Scientist: What surface does this nanobody cover on its target, a bacterial CHY-type domain-containing protein?

The target sequence is: MTSQINGLLVDDQSRCQHYHSPLDIVALKCFECQKYYACYQCHDILEKHSFRAYPCQLKQDKVLICGVCRHEMTIEEYQDVEACPNCHSAFNPACSKHYDIYFEK

The starting nanobody is: QVQLQESGGGLVQAGGSLRLSCAASGSISSFNADGWYRQAPGKEREFVAGIVNYDVSAYADSVKGRFTISRDNAKNTVYLQMNSLKPEDTAVYYCAVIDVGRKGYRLRDEDNYDYWGQGTQVTVSS

Predicted complex (target, then binder):
């Protein structure tokens, strides 16, 4: 069974109404609800709580998913790469601007 | 100015079904989202269902699996199909919309809705 990506999606590769460049293919897990969302804004529209940053101390947890192939990654695995390690699709390097929203140190 | 008109309320026996409609008219022809809220006597108004972008929806836990929100773009009308009704669903049901100009919003926050209908009574008898 393939993990579900939630959001105001414009395709099946995790692009949403807020972020839909060709490289916007990564979805992120909310720590509170444990569901993958294409972005924090999509989460906040649909859920009753605000997106909760995932603690970086939980190093074994899968927190990111590639929208192209559904390969899941820990925070460290994601931050070490510029592309999906399974399908080689490139990630958007500008996503680092939002790390404080998604990851809690 | 947008005007919203609910219809389809009434009296129904427990286990029955109703379909509520909310037609929008006025100077605004599109919205970010449509929502249904309800208020039972002596209670605060509560979220029932919302729909964004015509196909992404959210539901209150108490109605999930029984109620379905949908939208007919051609008629500018949002619907709430209510199945397996229970006496605790008895309330005045309000439709509401979030204007296309609002950038940050939550479906479950009634303060984010810009226009509201006058409400339609739903009464579920045992």

Colleague: It covers a helix and neighboring loops, where hydrophobic side chains lie beside charged and polar ones. All structures and outcomes here are computed predictions, with no binding measured.

Scientist: What do G104R and R108H do in the binder's CDR3 loop?

Colleague: Predicted binding is greatly improved, making this the best design so far. His108 keeps arginine's hydrogen bond to the target's Leu46 backbone and its contact with target Lys48, and adds target Glu47. Binder Ala58 now meets Leu46, while binder Asp61 loses its salt bridge to Lys48. Arg104 makes no lasting contact, but the replacements' contributions cannot be separated.

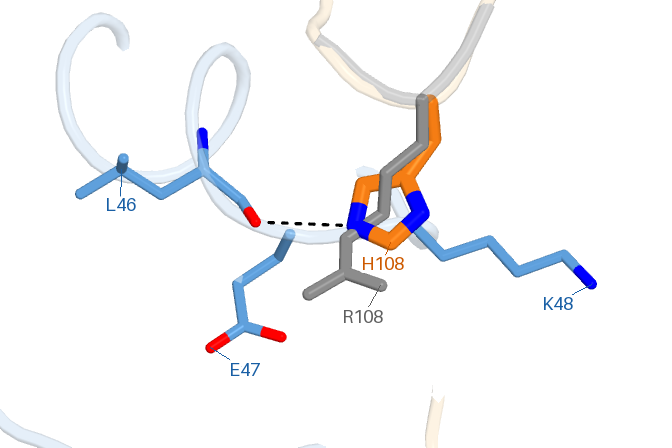
R108H beside target Leu46, Glu47 and Lys48, with the old side chain gray, the new orange and target residues blue. In every panel, a dashed line is a polar contact in that particular model; the text goes by what most predictions agree on, which may be fewer bonds.

Scientist: Building on that, what about S57T in CDR2 and D109N in CDR3?

Colleague: Predicted binding is essentially unchanged, so neither is kept. Neither position steadily touches the target before or after, although binder Leu107 gains contact with target Leu46.

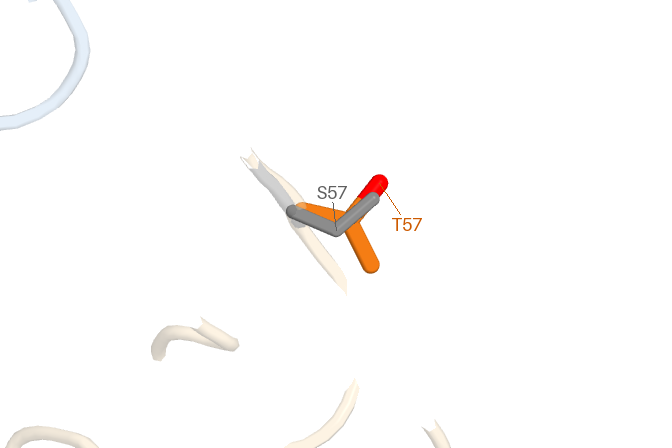
S57T, with no target residue near enough to draw.

Scientist: And N53I with V56I, both in CDR2?

Colleague: That pair is computed to be unfavorable. Isoleucine cannot reproduce asparagine's hydrogen bond to target Gln17, which binder Tyr54 now touches. Ile56 retains target Leu46 but loses target Leu8. Either loss could matter.

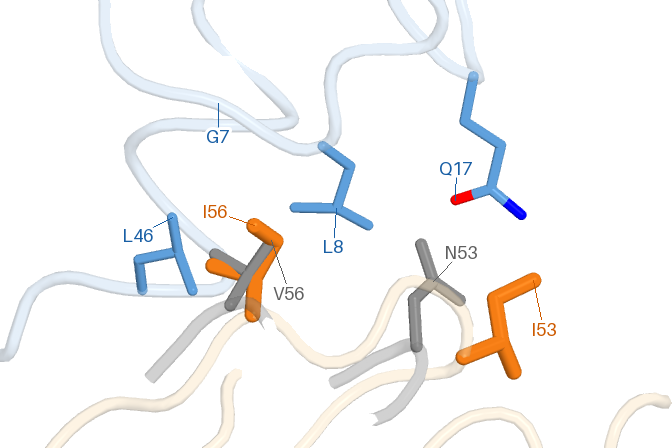
N53I and V56I with target Leu8, Gln17 and Leu46.

Scientist: How do Y105I and R106Y fare in CDR3?

Colleague: They sharply reduce predicted binding. Position 105 still rests against target Ile45. Tyr106 touches target Asp44 but lacks arginine's salt bridge to it and its hydrogen bond to target Ser50, so the missing charge plausibly contributes.

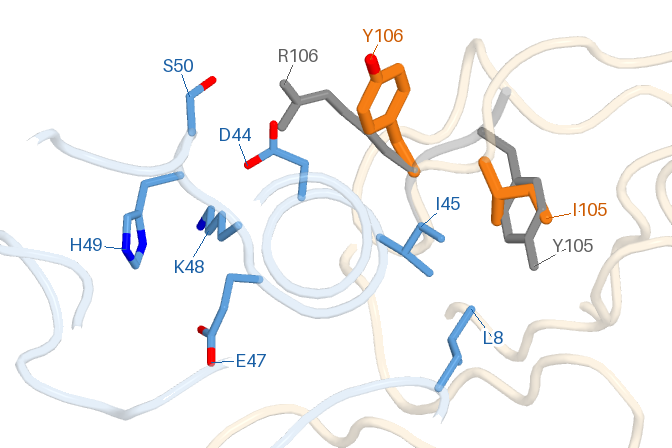
Y105I and R106Y with target Asp44, Ile45 and Ser50.

Scientist: What happens with A58P in CDR2 and L107H in CDR3?

Colleague: This mutant is computed to be strongly unfavorable, and it has no reliable placement. Previously, Ala58 touched target Leu46, and Leu107 lay against target Ile45 with their backbones hydrogen-bonded. Proline may distort the binder's backbone, and histidine may be too polar here.

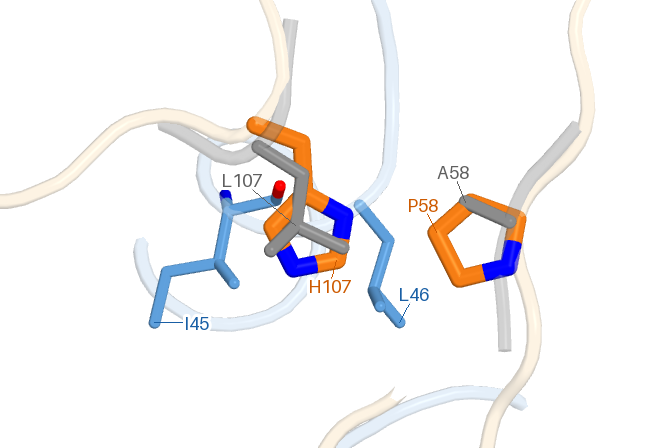
A58P and L107H overlaid on the earlier pose, with target Ile45 and Leu46.

Scientist: What about A58L with H108D?

Colleague: Predicted binding is greatly reduced, again with an uncertain pose. Leucine might crowd target Leu46 where alanine fits, while aspartate would bring negative charge to histidine's place beside target Glu47.

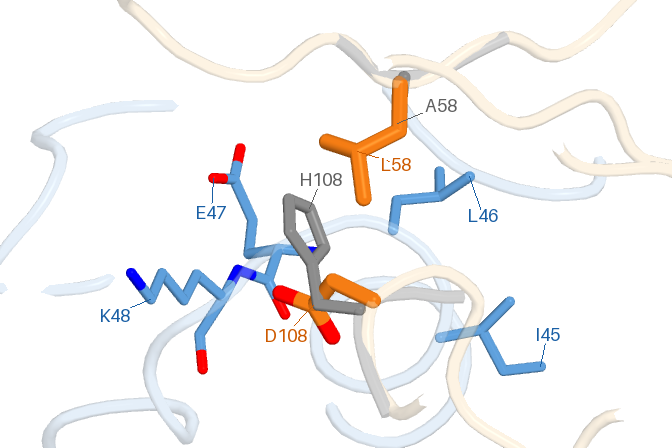
A58L and H108D overlaid on the earlier pose, with target Leu46, Glu47 and Lys48.

Scientist: And I28L in CDR1 together with V56T?

Colleague: Predicted binding stays about level, and neither is carried forward. Position 28 makes no stable target contact either way. Threonine, shaped much like valine, preserves the contacts with target Leu8 and Leu46.

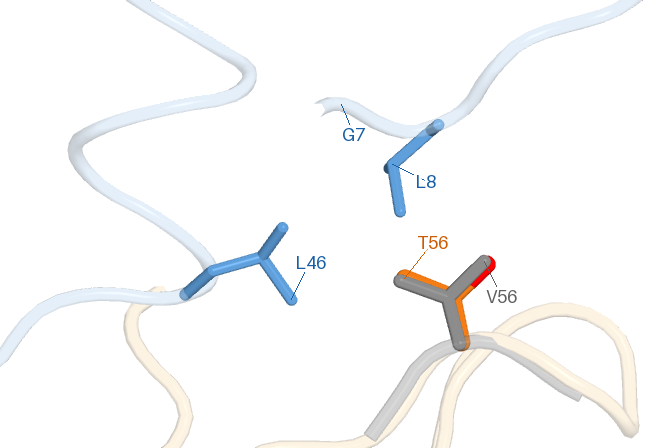
V56T with target Gly7, Leu8 and Leu46.

Scientist: Suppose I28L comes with Y54L in CDR2?

Colleague: Predicted binding is improved, and this mutant becomes the best design so far. Tyr54 had no consistent partner, whereas Leu54 settles against target Leu8, although binder Asn53 loses its hydrogen bond to target Gln17. Leu28 remains out of contact, so the new hydrophobic pairing is a plausible explanation, though Y54L is never tested alone.

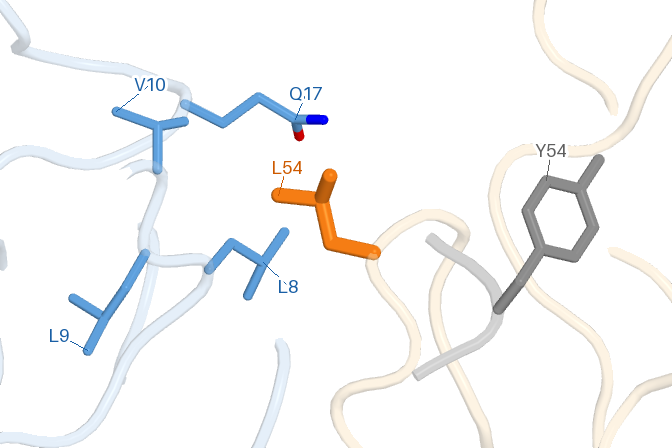
Y54L, with the old binder overlaid on the new pose, near target Leu8, Leu9, Val10 and Gln17.

Scientist: From there, what do V56T and the CDR3 replacement D99L give?

Colleague: They reduce predicted binding. Position 56 still touches target Leu46, and position 99 has no steady partner on the target in either form. The contacts don't explain this result.

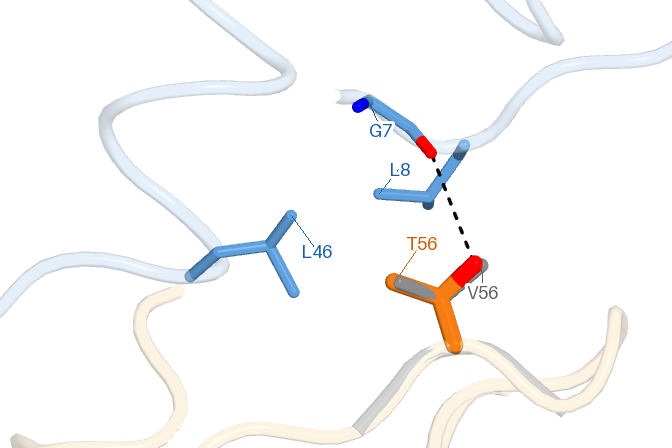
V56T beside target Gly7, Leu8 and Leu46.

Scientist: How about R104L and R106Q?

Colleague: Together they are computed to be highly unfavorable. In the best design so far, Arg106 forms a salt bridge with target Asp44 and hydrogen-bonds to the target's Ser50 and the backbone of its Glu47, Lys48 and His49. Shorter, neutral glutamine only grazes target Asp44 and Ile45. Position 104 shifts a faint contact from target Tyr40 to Gln41, and binder Asn53 regains its bond to target Gln17. Losing the Arg106 network seems the likelier cause.

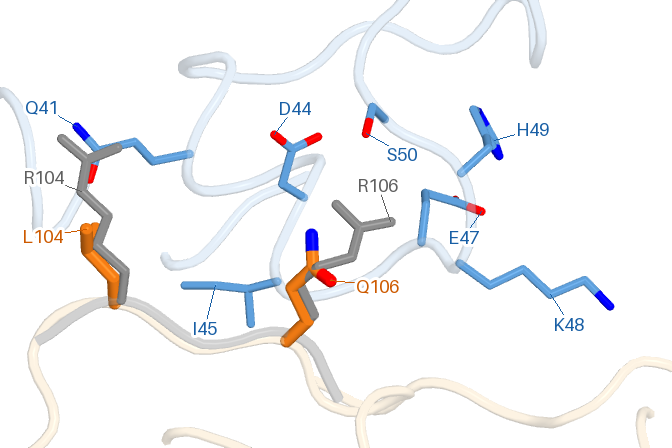
R104L and R106Q with target Gln41, Asp44, Glu47, Lys48, His49 and Ser50.

Scientist: What if V56T is paired with K103P in CDR3?

Colleague: There is no appreciable change in predicted binding, so the best design so far stands. Thr56 reaches target Leu8 as well as Leu46, and neither residue at 103 steadily engages the target. Threonine again looks tolerated, which casts suspicion on D99L in the earlier pair.

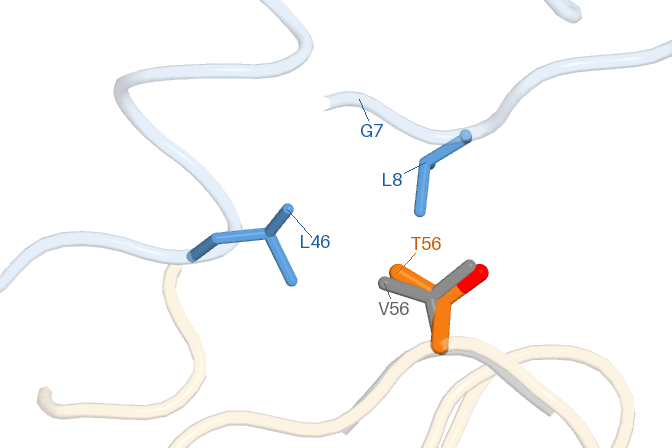
V56T near target Gly7, Leu8 and Leu46.

Scientist: And L54R with R106P?

Colleague: Predicted binding is severely reduced, and no dependable pose emerges. Proline cannot supply arginine's charge or hydrogen bonds around target Asp44 and may bend the loop. Arg54 also puts a charge where leucine met target Leu8.

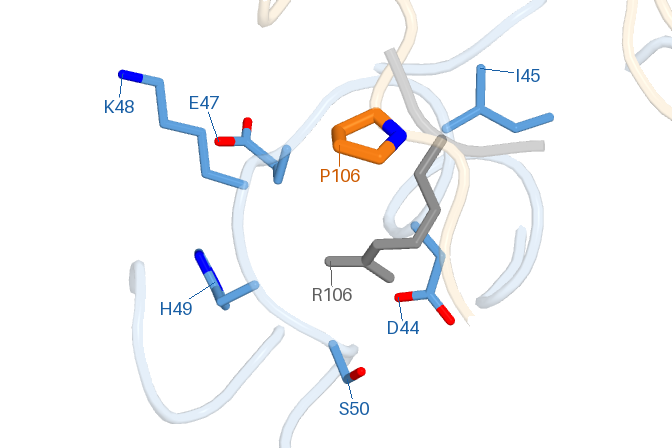
R106P with target Asp44, Glu47, Lys48, His49 and Ser50.

Scientist: What does L54R do alongside V52E, also in CDR2?

Colleague: The combination is computed to be very unfavorable. Glu52 stays against target Leu8, as valine did, while Arg54 leaves it for target Val10 and Gln17. Charged side chains are probably poor substitutes for the hydrophobic cover over that leucine.

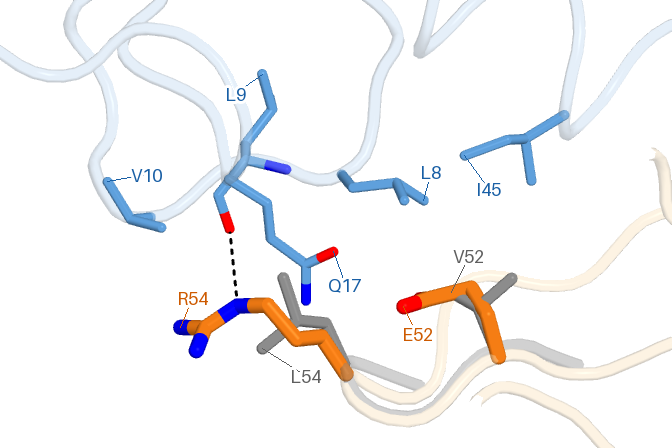
V52E and L54R with target Leu8, Val10 and Gln17.

Scientist: How does the mutant with R104H and L107F compare?

Colleague: Its predicted binding is reduced. Phe107 keeps leucine's packing and backbone bond with target Ile45 and adds target Leu46. His104 brushes target Gln41 instead of Tyr40, and binder Asn53 bonds to target Gln17 again. These contacts offer no clear reason for the decline.

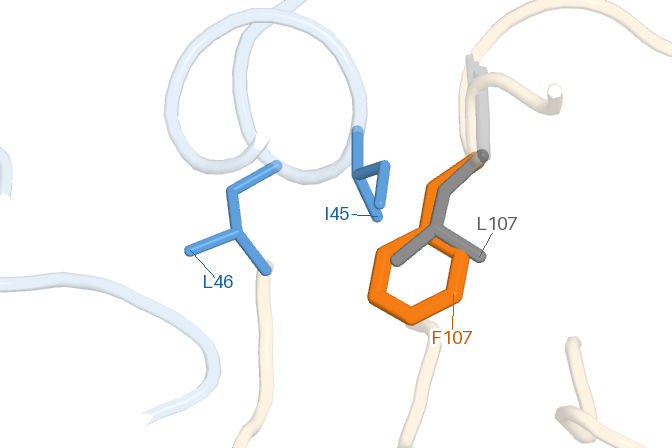
L107F with target Ile45 and Leu46.

Scientist: What about A58I and R104F?

Colleague: They are computed to be unfavorable. Ile58 still meets target Leu46, and Phe104 skims target Gln41 rather than Tyr40. Hydrogen bonds appear from binder Asn53 to target Gln17 and from binder Arg106 to the target's Asp44 backbone. Extra bulk at 58 or lost charge at 104 might outweigh them, but the contacts don't settle it.

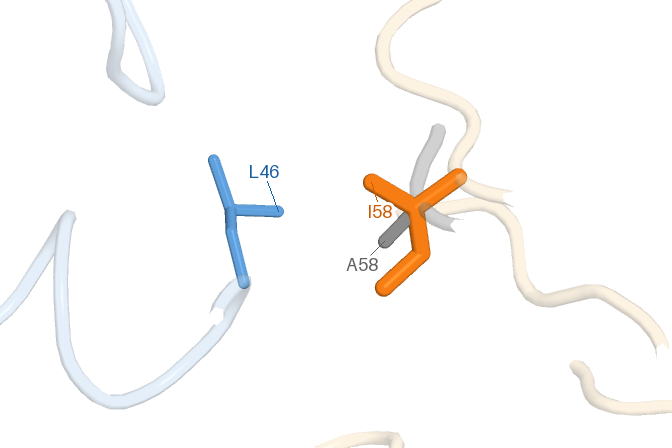
A58I with target Leu46.

Scientist: And L54F with Y105R?

Colleague: Predicted binding is much reduced. Phe54 loses leucine's contact with target Leu8, although binder Asn53 recovers its bond to target Gln17. Arg105 still touches target Ile45, but a flexible, charged chain may cover it less well than tyrosine's ring.

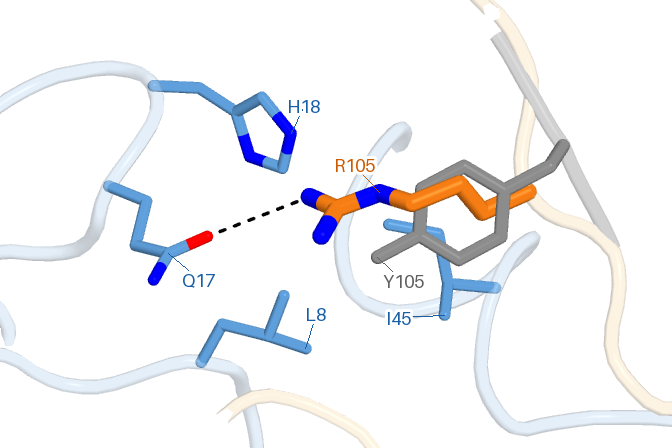
Y105R with target Leu8, Gln17, His18 and Ile45.

Scientist: What comes of V52K and L107Q?

Colleague: A large reduction in predicted binding follows, leaving the binder's position uncertain. Valine lay against target Leu8 and leucine against target Ile45, so a charge and a polar amide probably mismatch those hydrophobic partners.

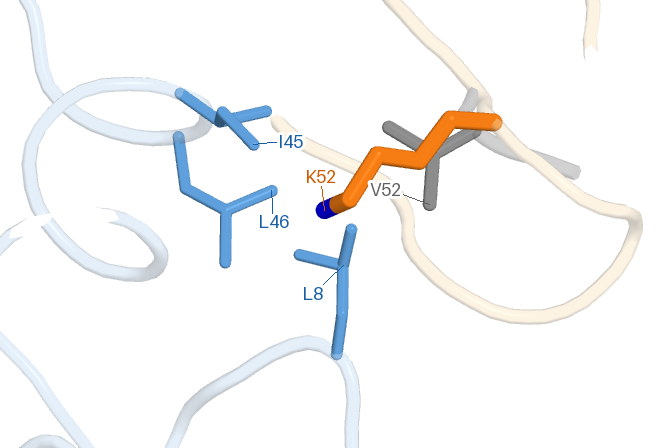
V52K overlaid on the earlier pose, with target Leu8, Ile45 and Leu46.

Scientist: And A58G with Y105V?

Colleague: This pair is computed to be strongly unfavorable, with no trustworthy pose. Glycine removes the methyl group beside target Leu46, and valine removes the ring against target Ile45. Lost packing or a looser backbone could be responsible.

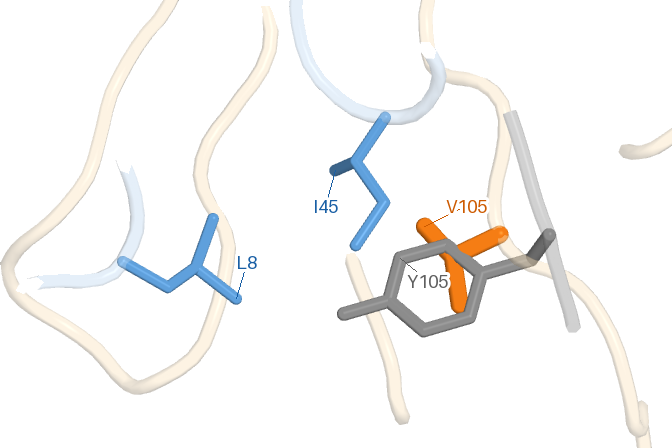
Y105V with target Leu8 and Ile45.

Scientist: Which design comes out best overall?

Colleague: The one carrying I28L, Y54L, G104R and R108H. Its predicted binding is greatly improved over the start, with moderate confidence in the modelled interface.

Its sequence is: QVQLQESGGGLVQAGGSLRLSCAASGSLSSFNADGWYRQAPGKEREFVAGIVNLDVSAYADSVKGRFTISRDNAKNTVYLQMNSLKPEDTAVYYCAVIDVGRKRYRLHDEDNYDYWGQGTQVTVSS

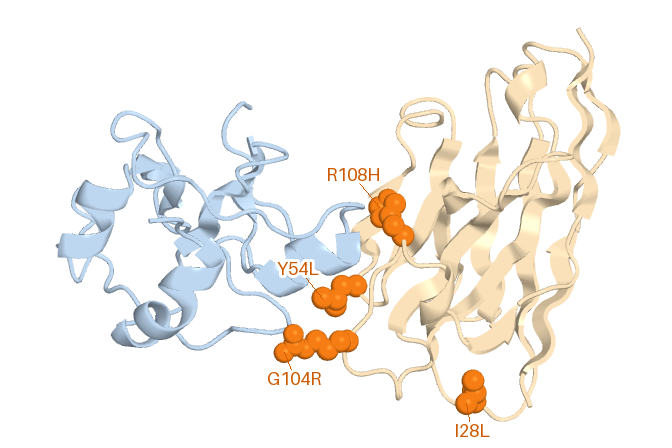
The final complex, with the target pale blue, the binder pale orange and side chains that differ from the start as orange spheres.

Scientist: So what does this target want from a binder?

Colleague: The predictions favor close-fitting hydrophobic side chains. The binder's Val52 and Leu54 cover target Leu8, its Val56 and small Ala58 meet target Leu46, and its aromatic Tyr105 and aliphatic Leu107 lie against target Ile45, with Leu107 adding a backbone hydrogen bond. Threonine appears acceptable at 56. At the polar edge, they favor arginine at binder position 106, reaching target Asp44, Ser50 and the nearby backbone, and histidine at 108 beside target Glu47 and Lys48, in a loop that also carries Arg104.

Because the replacements come in pairs, these individual preferences are inferences. The predictions argue against charge at binder positions 52 and 54, resizing Ala58, removing the ring at 105, replacing Arg106, polar or bulkier residues at 107, and an acid at 108.